Engineer: A tyrosine on one of the target's helices marks this site, amid greasy side chains and acidic groups. The target is a YopX protein domain-containing protein, and the binder is a nanobody, numbered sequentially along its chain.

Target sequence: MKNYKAWDKVNKEIVDISFIDFKNKAIVSNYWRYGNSKLLSFEDVDFIECTNMRDRDGSLIYDGDILRFEDKLGTYYSYVYQEPSGEWKVDGLSLYDYSPILEKVGNKFENHNLLKESN

Starting nanobody: QVQLQESGGGLVQAGGSLRLSCATSTHLSSINIMAWFRQAPGKEREFVAVLNLGDGSTDYANSVKNRFTISRDNAKNTVYLQMNSLKPEDTAVYYCAATNARRLFEKSQYYLNWGQGTQVTVSS

Modelled complex:
């Protein structure tokens, strides 16, 4: 099973998944902010898939992670996405080819302002 | 994987002109960005010119502006570098490179496909 995280759409935070209850369509996260278990309905989360690729610093890259680029005008940012074919991309580029030279700096759920401030 | 082959290098006197060609193994429509870099002995590879094959936009290094022109011929699957008013400091091995990036990158790390290079020597 691929490694996943969840975006809690109600509380606006990323949580780790400890257990998935397919019968009741819910997840349990033991890494909740207050140290208690958190139960989230499937309707209240977006699942975040691991790409199994790493950035230049060795950090695992997940769907929606933001990578740093530099062009003539300066630093800009783009997020990781998956095409219908299943291929992982960032800024139209193959993530497989480019992730080893790029730095992960956040994700589109928590750090959306980085995408607005592209140069 | 696209293959790139430069040609057109040689010896030329200062003030002269030379046109470099970069032939591609695929239609240019399958490539977003093509660029020229150059490397003089003992120096790092440096940006010369870049062309967006989709929208036709270009950019140039300051040292070659108004002297060099990047262009294309879709029928021949070839990109060119017209070099005018050549100076001894233009002496280098010239490389073409390609990427499917969305922006005109001037850093070589963003280019994954490279030709073998062609020598340009400008005598004083």
């Amino acid at each position: 099973m691929k490694n996943y995280k969840a975006w809690d759409k109600v509380n606006k935070e990323i949580v780790d998944i400890s257990f998935i209850d397919f019968k009741n369509k819910a997840i349990v996260s033991n890494y909740w902010r207050y140290g208690n278990s958190k139960l989230l309905s499937f309707e209240d989360v977006d699942f975040i898939e691991c790409t199994n690729m790493r950035d230049r610093d060795g950090s695992l890259i997940y769907d929606g992670d933001i990578l740093r680029f530099e062009d003539k005008l300066g630093t800009y940012y783009s997020y990781v996405y998956q095409e219908p074919s299943g291929e992982w991309k960032v800024d139209g580029l193959s993530l497989y080819d480019y992730s080893p030279i790029l730095e992960k700096v956040g994700n589109k759920f928590e750090n959306h302002n980085l995408l607005k401030e592209s140069n | 994987q696209v293959q790139l082959q430069e040609s057109g290098g040689g010896l030329v006197q200062a003030g002269g002109s030379l046109r470099l060609s970069c032939a591609t193994s695929t239609h240019l429509s399958s490539i977003n960005i093509m660029a020229w870099f150059r490397q003089a002995p003992g120096k790092e590879r440096e940006f010369v010119a870049v062309l967006n094959l989709g929208d036709g936009s270009t950019d140039y290094a300051n040292s070659v502006k108004n002297r060099f022109t990047i262009s294309r011929d879709n029928a021949k699957n070839t990109v060119y570098l017209q070099m005018n008013s050549l100076k001894p400091e233009d002496t280098a091995v010239y490389y073409c490179a390609a990427t499917n990036a969305r922006r005109l990158f001037e850093k070589s790390q963003y280019y994954l496909n490279w030709g073998q290079g062609t020598q340009v020597t400008v005598s004083s």

How do they meet?

Analyst: Mostly through the binder's CDR3 loop. Its T99, Y110 and L112 gather around that tyrosine, target Y98. Binder A101 rests on target L93 and F105 on target F69, while R103 and K107 form salt bridges with target D71 and E70, respectively. These structures, and every change in binding we discuss, are computed rather than measured.

Engineer: Each step makes swaps in the incumbent, the best binder so far. What does R102G/L112A do?

Analyst: It is expected to hurt badly. Binder R102 hydrogen-bonds to target Y81 and leans on D91, while L112 covers target D97 and Y98. With both cut back, the nanobody has no reliable placement. Lost contact and a looser loop are plausible causes, but the two swaps cannot be separated.

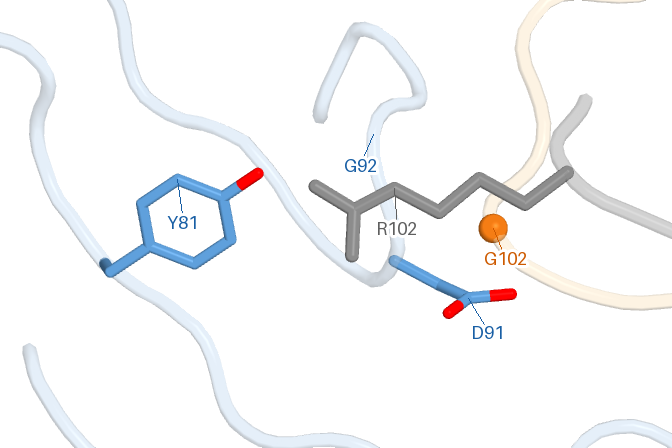
R102G beside target Y81, D91 and G92, with the old side chain gray, the new one orange and target residues blue. Here and below, any dashes link polar atoms that lie close in one sampled model; the text goes by what most predictions agree on, which may be fewer bonds.

Engineer: What about Y110T?

Analyst: That should hurt a great deal. The tyrosine lies against target F69 and I101, hydrogen-bonds to the E70 backbone, and uses its own backbone to bond to Y98. The variant finds no dependable fit. Threonine keeps a hydroxyl, but probably lacks the reach and broad surface this patch needs.

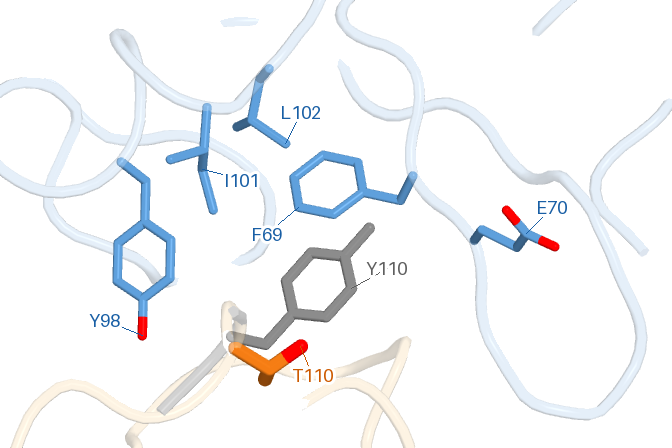
Y110T laid onto the earlier design's pose, among target F69, E70, Y98 and I101.

Engineer: And A101W/R102N?

Analyst: Predicted binding is hurt severely. The binder's alanine sits on target L93 and its arginine reaches Y81 and D91; afterward, no trustworthy arrangement emerges. Tryptophan may be too bulky, or asparagine too short, or both.

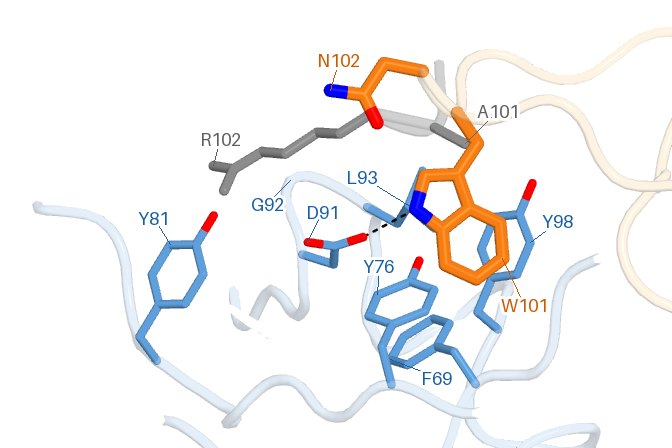
A101W/R102N with target residues including F69, Y81, D91 and L93.

Engineer: How does D59E/Y111I fare?

Analyst: The pair is expected to hurt sharply. Binder D59, in CDR2, rests against target K72, and Y111 only grazes target Y98. Such modest contacts do not explain why the variant's placement becomes uncertain.

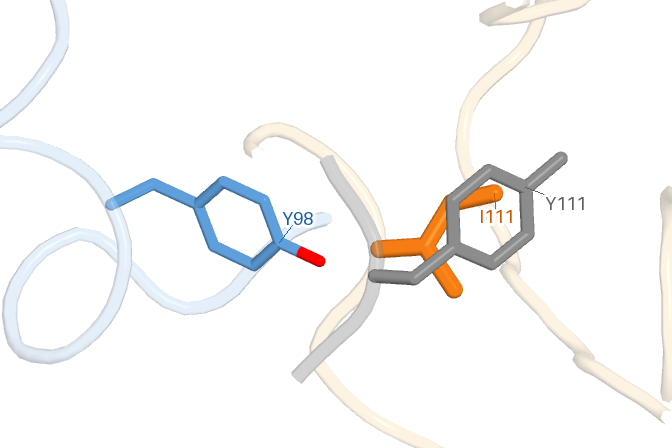
Y111I beside target Y98.

Engineer: What happens with R102Y/Y111H?

Analyst: It should hurt heavily, so the starting design remains the incumbent. A ring replaces the flexible arginine at target Y81 and D91, and a smaller ring replaces the tyrosine near target Y98. The resulting complex is too uncertain to read new contacts from.

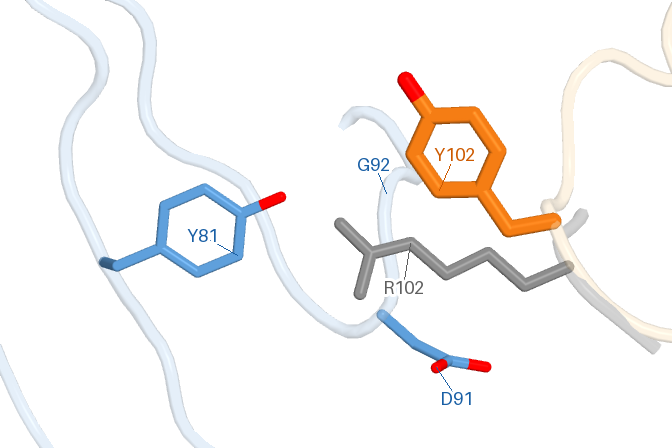
R102Y laid onto the earlier design's pose, near target Y81, D91 and G92.

Engineer: What does K107S do?

Analyst: It is expected to help, and becomes the incumbent. The lysine's salt bridge to target E70 gives way to serine hydrogen-bonding with D71 through both backbone and side chain. Binder R102 gains a backbone-to-backbone bond with target D91, and Q109 bonds to the target's E70 backbone, though F105 leaves target Y76. A short residue may let the loop settle more closely, outweighing the lost charge pair.

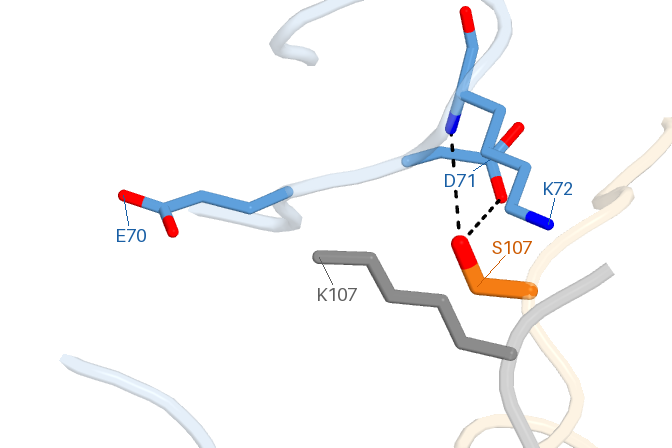
K107S beside target E70, D71 and K72.

Engineer: On that background, N100T/L112G?

Analyst: This step helps predicted binding, and both swaps carry forward. Binder N100 only brushes target D91, G92 and L93, whereas threonine hydrogen-bonds to the G92 backbone. Glycine gives up most of the leucine's contact with target Y98, while binder R103 gains packing and a backbone bond with target D91. The new bonds may explain the gain, though this step isolates neither swap.

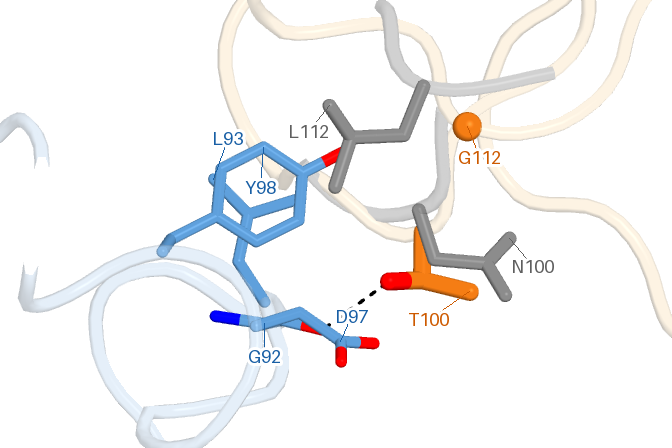
N100T/L112G with target G92, L93, D97 and Y98.

Engineer: How about R103F/Q109Y?

Analyst: That is predicted to hurt. Binder R103 now forms a salt bridge with target D91 and hydrogen bonds with Y77 and S118; phenylalanine offers only packing, along Y76 to S78 and D91. Tyrosine at 109 trades the bond to target E70 for contact with Y98. Despite some gains elsewhere, binder R102, S107 and Y110 also lose hydrogen bonds. Extra aromatic surface seems a poor exchange for this polar network.

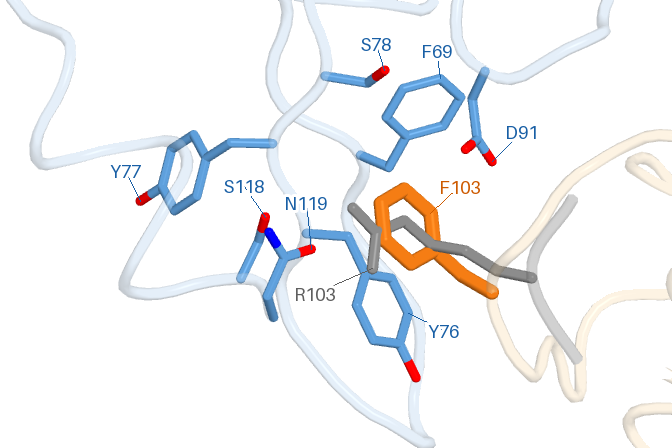
R103F among target residues including Y76, Y77, S78, D91 and S118.

Engineer: And Q109L alone?

Analyst: Predicted binding is essentially unchanged, so the incumbent stays. Glutamine bonds to the target's E70 backbone and rests on I101, while leucine merely skims Y98 and I101. Binder S107 also loses a bond to target D71. Those contacts appear dispensable here.

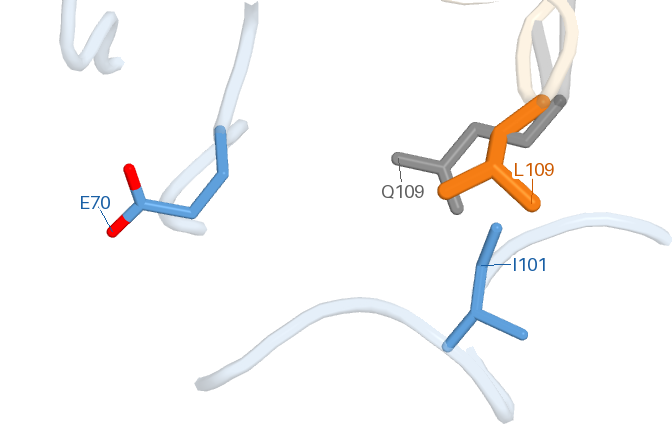
Q109L beside target E70 and I101.

Engineer: What comes of R102H/Y111T?

Analyst: It is expected to hurt greatly. The incumbent holds target Y81 and D91 through R102, with Y111 just grazing target Y98; the variant cannot be placed reliably. Every pair so far that replaces Y111 ends this way, so that tyrosine might support the loop's shape, though its partner swaps could be responsible.

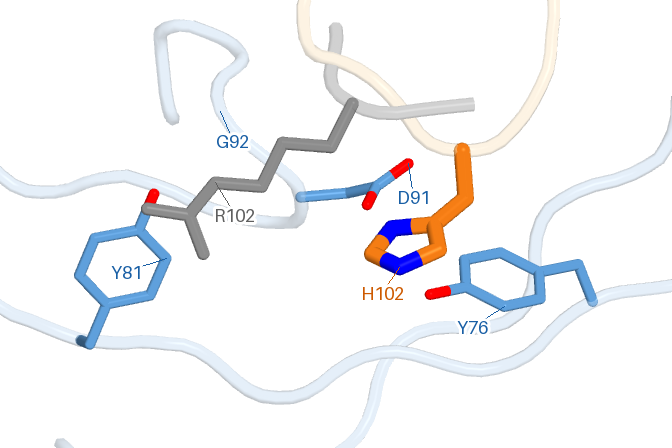
R102H near target Y76, Y81, D91 and G92.

Engineer: What about T99L?

Analyst: It hurts in the prediction. In the incumbent, threonine only lightly meets target L93, and leucine packs against it. However, binder R103 loses its packing and backbone bond with target D91, and Q109 comes off target I101. The larger side chain may gain its contact by displacing other parts of the loop.

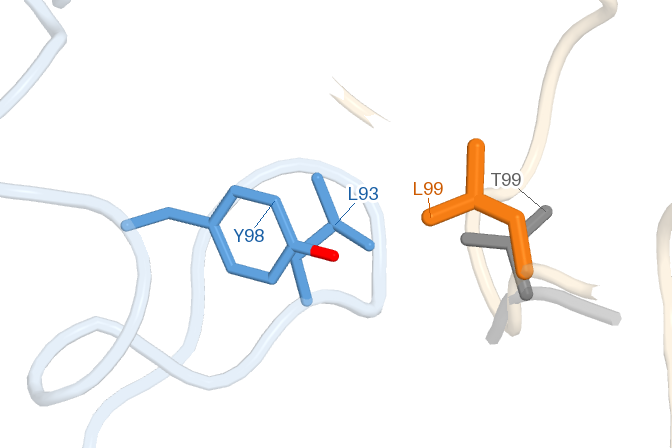
T99L beside target L93 and Y98.

Engineer: How does I33N/E106Q turn out?

Analyst: It should help, and becomes the incumbent. Binder position 33, in CDR1, makes no consistent target contact either way. Glutamine at 106 keeps the backbone bond to target D71 and the contact with L73, and adds K72. Removing a negative charge near the target's acidic E70 and D71 could be favorable, but an indirect effect from N33 is also possible. The gain comes despite binder R103 losing its salt bridge to target D91 and S107 losing a bond to target D71.

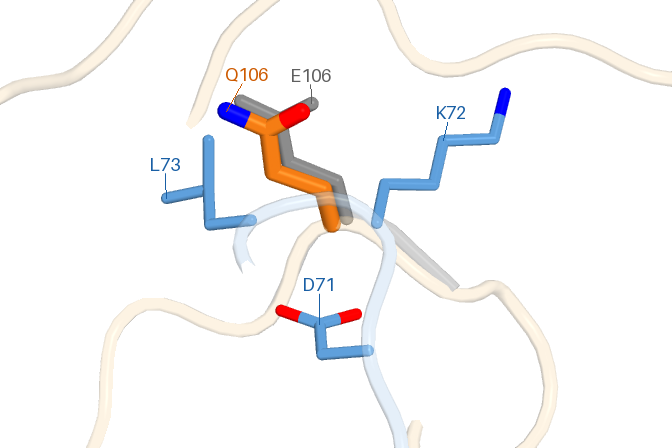
E106Q beside target D71, K72 and L73.

Engineer: And T100S/A101F?

Analyst: Expect that to hurt badly. Serine preserves the bond to target G92, and phenylalanine extends the alanine's L93 contact to F69 and D91. Yet binder R102 and R103 both lose backbone bonds to target D91, and R102 loses its bond to Y81. The ring may wedge the loop away, although it is not tried alone.

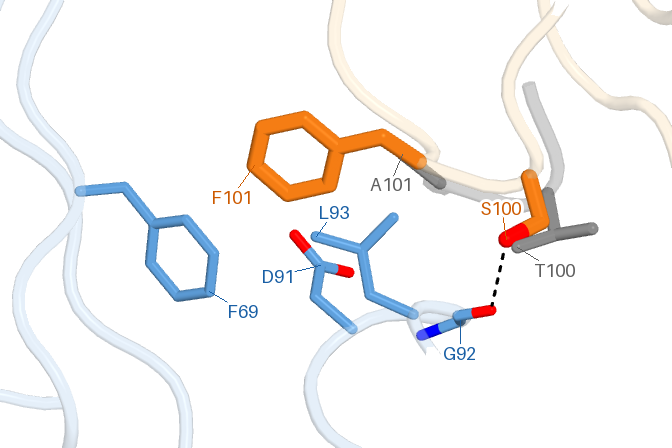
T100S/A101F with target F69, D91, G92 and L93.

Engineer: What does R102I do?

Analyst: It is predicted to make little difference, and the incumbent keeps arginine. Isoleucine drops the hydrogen bond to target Y81, but retains the backbone bonds with D91 and lies against D91 and G92. The backbone therefore seems more important here than the charge. This also cautions against blaming the earlier paired losses simply on the missing arginine.

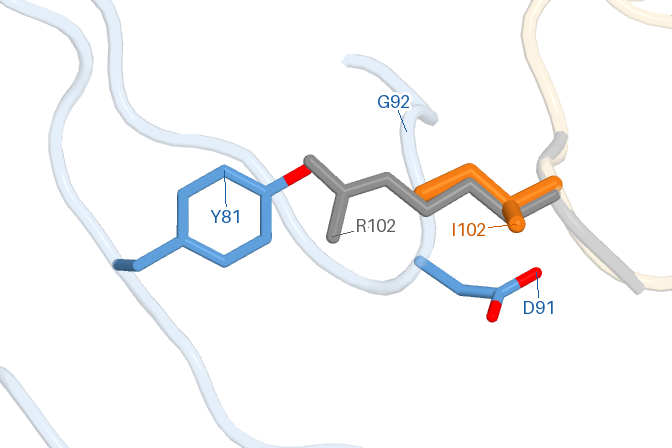
R102I beside target Y81, D91 and G92.

Engineer: How about A101N/L104R?

Analyst: Modelled binding is hurt severely. Asparagine still sits on target L93, and binder position 104 hardly meets target D71 before or after. Binder R102 and R103 again lose backbone bonds to target D91, and a regained R103 salt bridge does not compensate. All the pairs that enlarge A101 fare poorly, suggesting there is little room there.

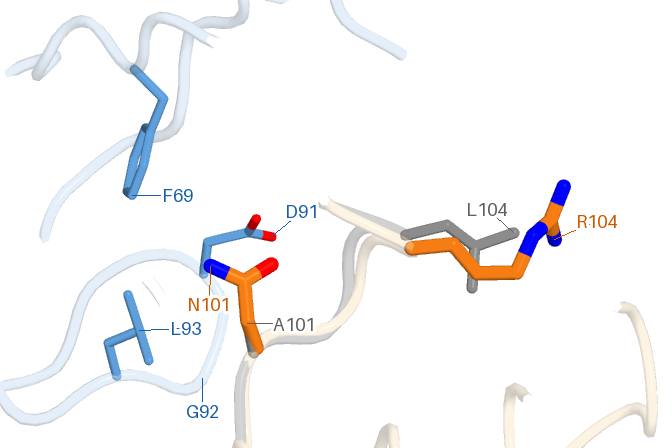
A101N/L104R with target F69, D91, G92 and L93.

Engineer: What follows from Q106L/G112L?

Analyst: It is expected to hurt. Leucine at 106 keeps the glutamine's contacts with target D71, K72 and L73, and leucine at 112 restores packing on D97 and Y98. Some hydrogen bonds appear elsewhere, while binder R103 loses its bond to the target's S118 backbone and S107 its packing on D71. These mixed changes do not clearly explain the result.

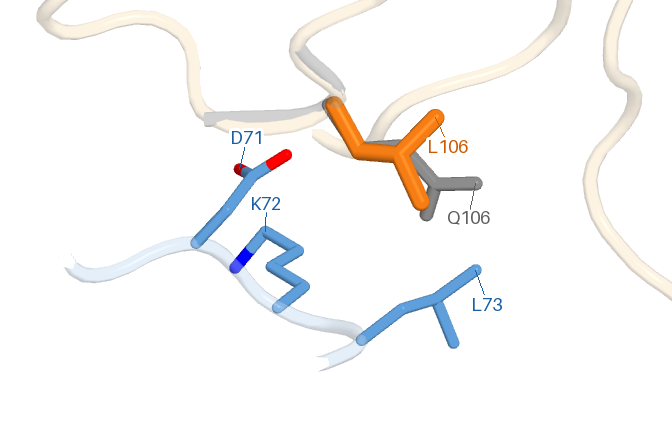
Q106L beside target D71, K72 and L73.

Engineer: And S107A/Y110P?

Analyst: That should hurt a great deal. Binder S107 sits against target D71, and Y110 spans target F69, E70 and Y98; the variant has no credible docked arrangement. Proline removes the aromatic ring and constrains the backbone. That fits the Y110T result, though alanine may contribute.

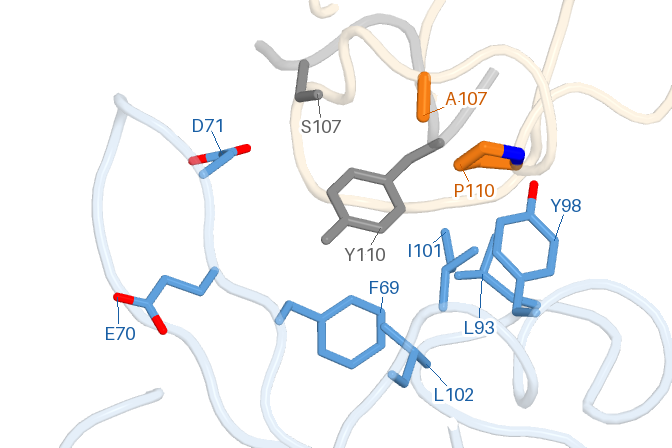
S107A/Y110P among target residues including F69, E70, D71 and Y98.

Engineer: What about N33T/T100N?

Analyst: The prediction is that it hurts, so neither swap is kept. Binder position 33 still has no stable contact, while asparagine at 100 loses the bond to the target's G92 backbone and only brushes that loop. This supports a role for the threonine's bond, without isolating it.

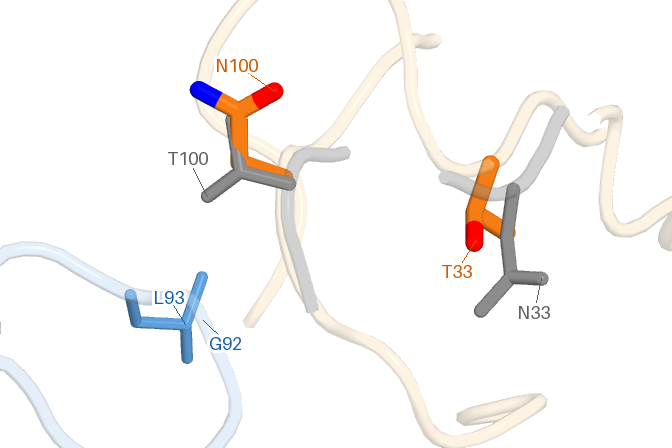
N33T/T100N with target G92 and L93.

Engineer: Which design is best overall?

Analyst: The one carrying I33N/N100T/E106Q/K107S/L112G. Together these swaps are expected to help greatly relative to the start, and the interface is modelled with confidence.

Final nanobody: QVQLQESGGGLVQAGGSLRLSCATSTHLSSINNMAWFRQAPGKEREFVAVLNLGDGSTDYANSVKNRFTISRDNAKNTVYLQMNSLKPEDTAVYYCAATTARRLFQSSQYYGNWGQGTQVTVSS

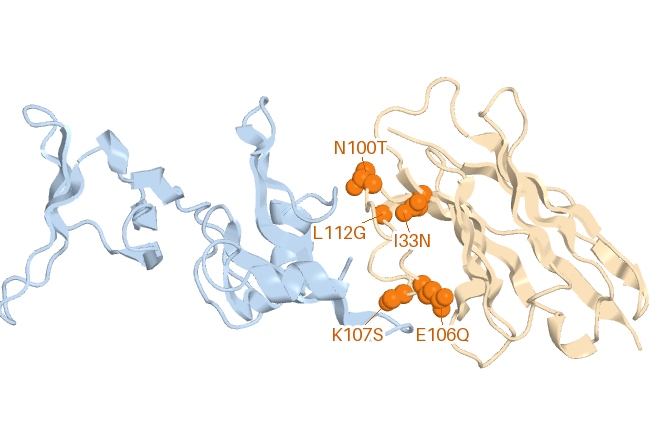
The whole final complex, with the target pale blue, the binder pale orange and side chains that differ from the start as orange spheres.

Engineer: So what does this target want from a binder?

Analyst: The predictions favor a CDR3 that lays its backbone against target D91 and D71. On the D91 side, they prefer a small hydroxyl residue at binder 100 to reach target G92, and alanine at 101 over target L93. Position 102 accepts arginine or isoleucine with the backbone bonds intact, and arginine at 103 reaches target Y76 and S118.

On the D71 side, they favor neutral polar residues: serine at binder 107 and, on paired evidence, glutamine at 106. Binder Y110 supplies aromatic contact with target F69 and Y98. F105 also covers target F69 but is never varied, while 109 tolerates glutamine or leucine.

They disfavor replacing Y110 or putting leucine at 99. With less certainty, because those swaps come in pairs, they also disfavor enlarging A101, replacing Y111, or making 103 and 109 aromatic. Above all, they argue against adding bulk at the cost of the loop's backbone hydrogen bonds.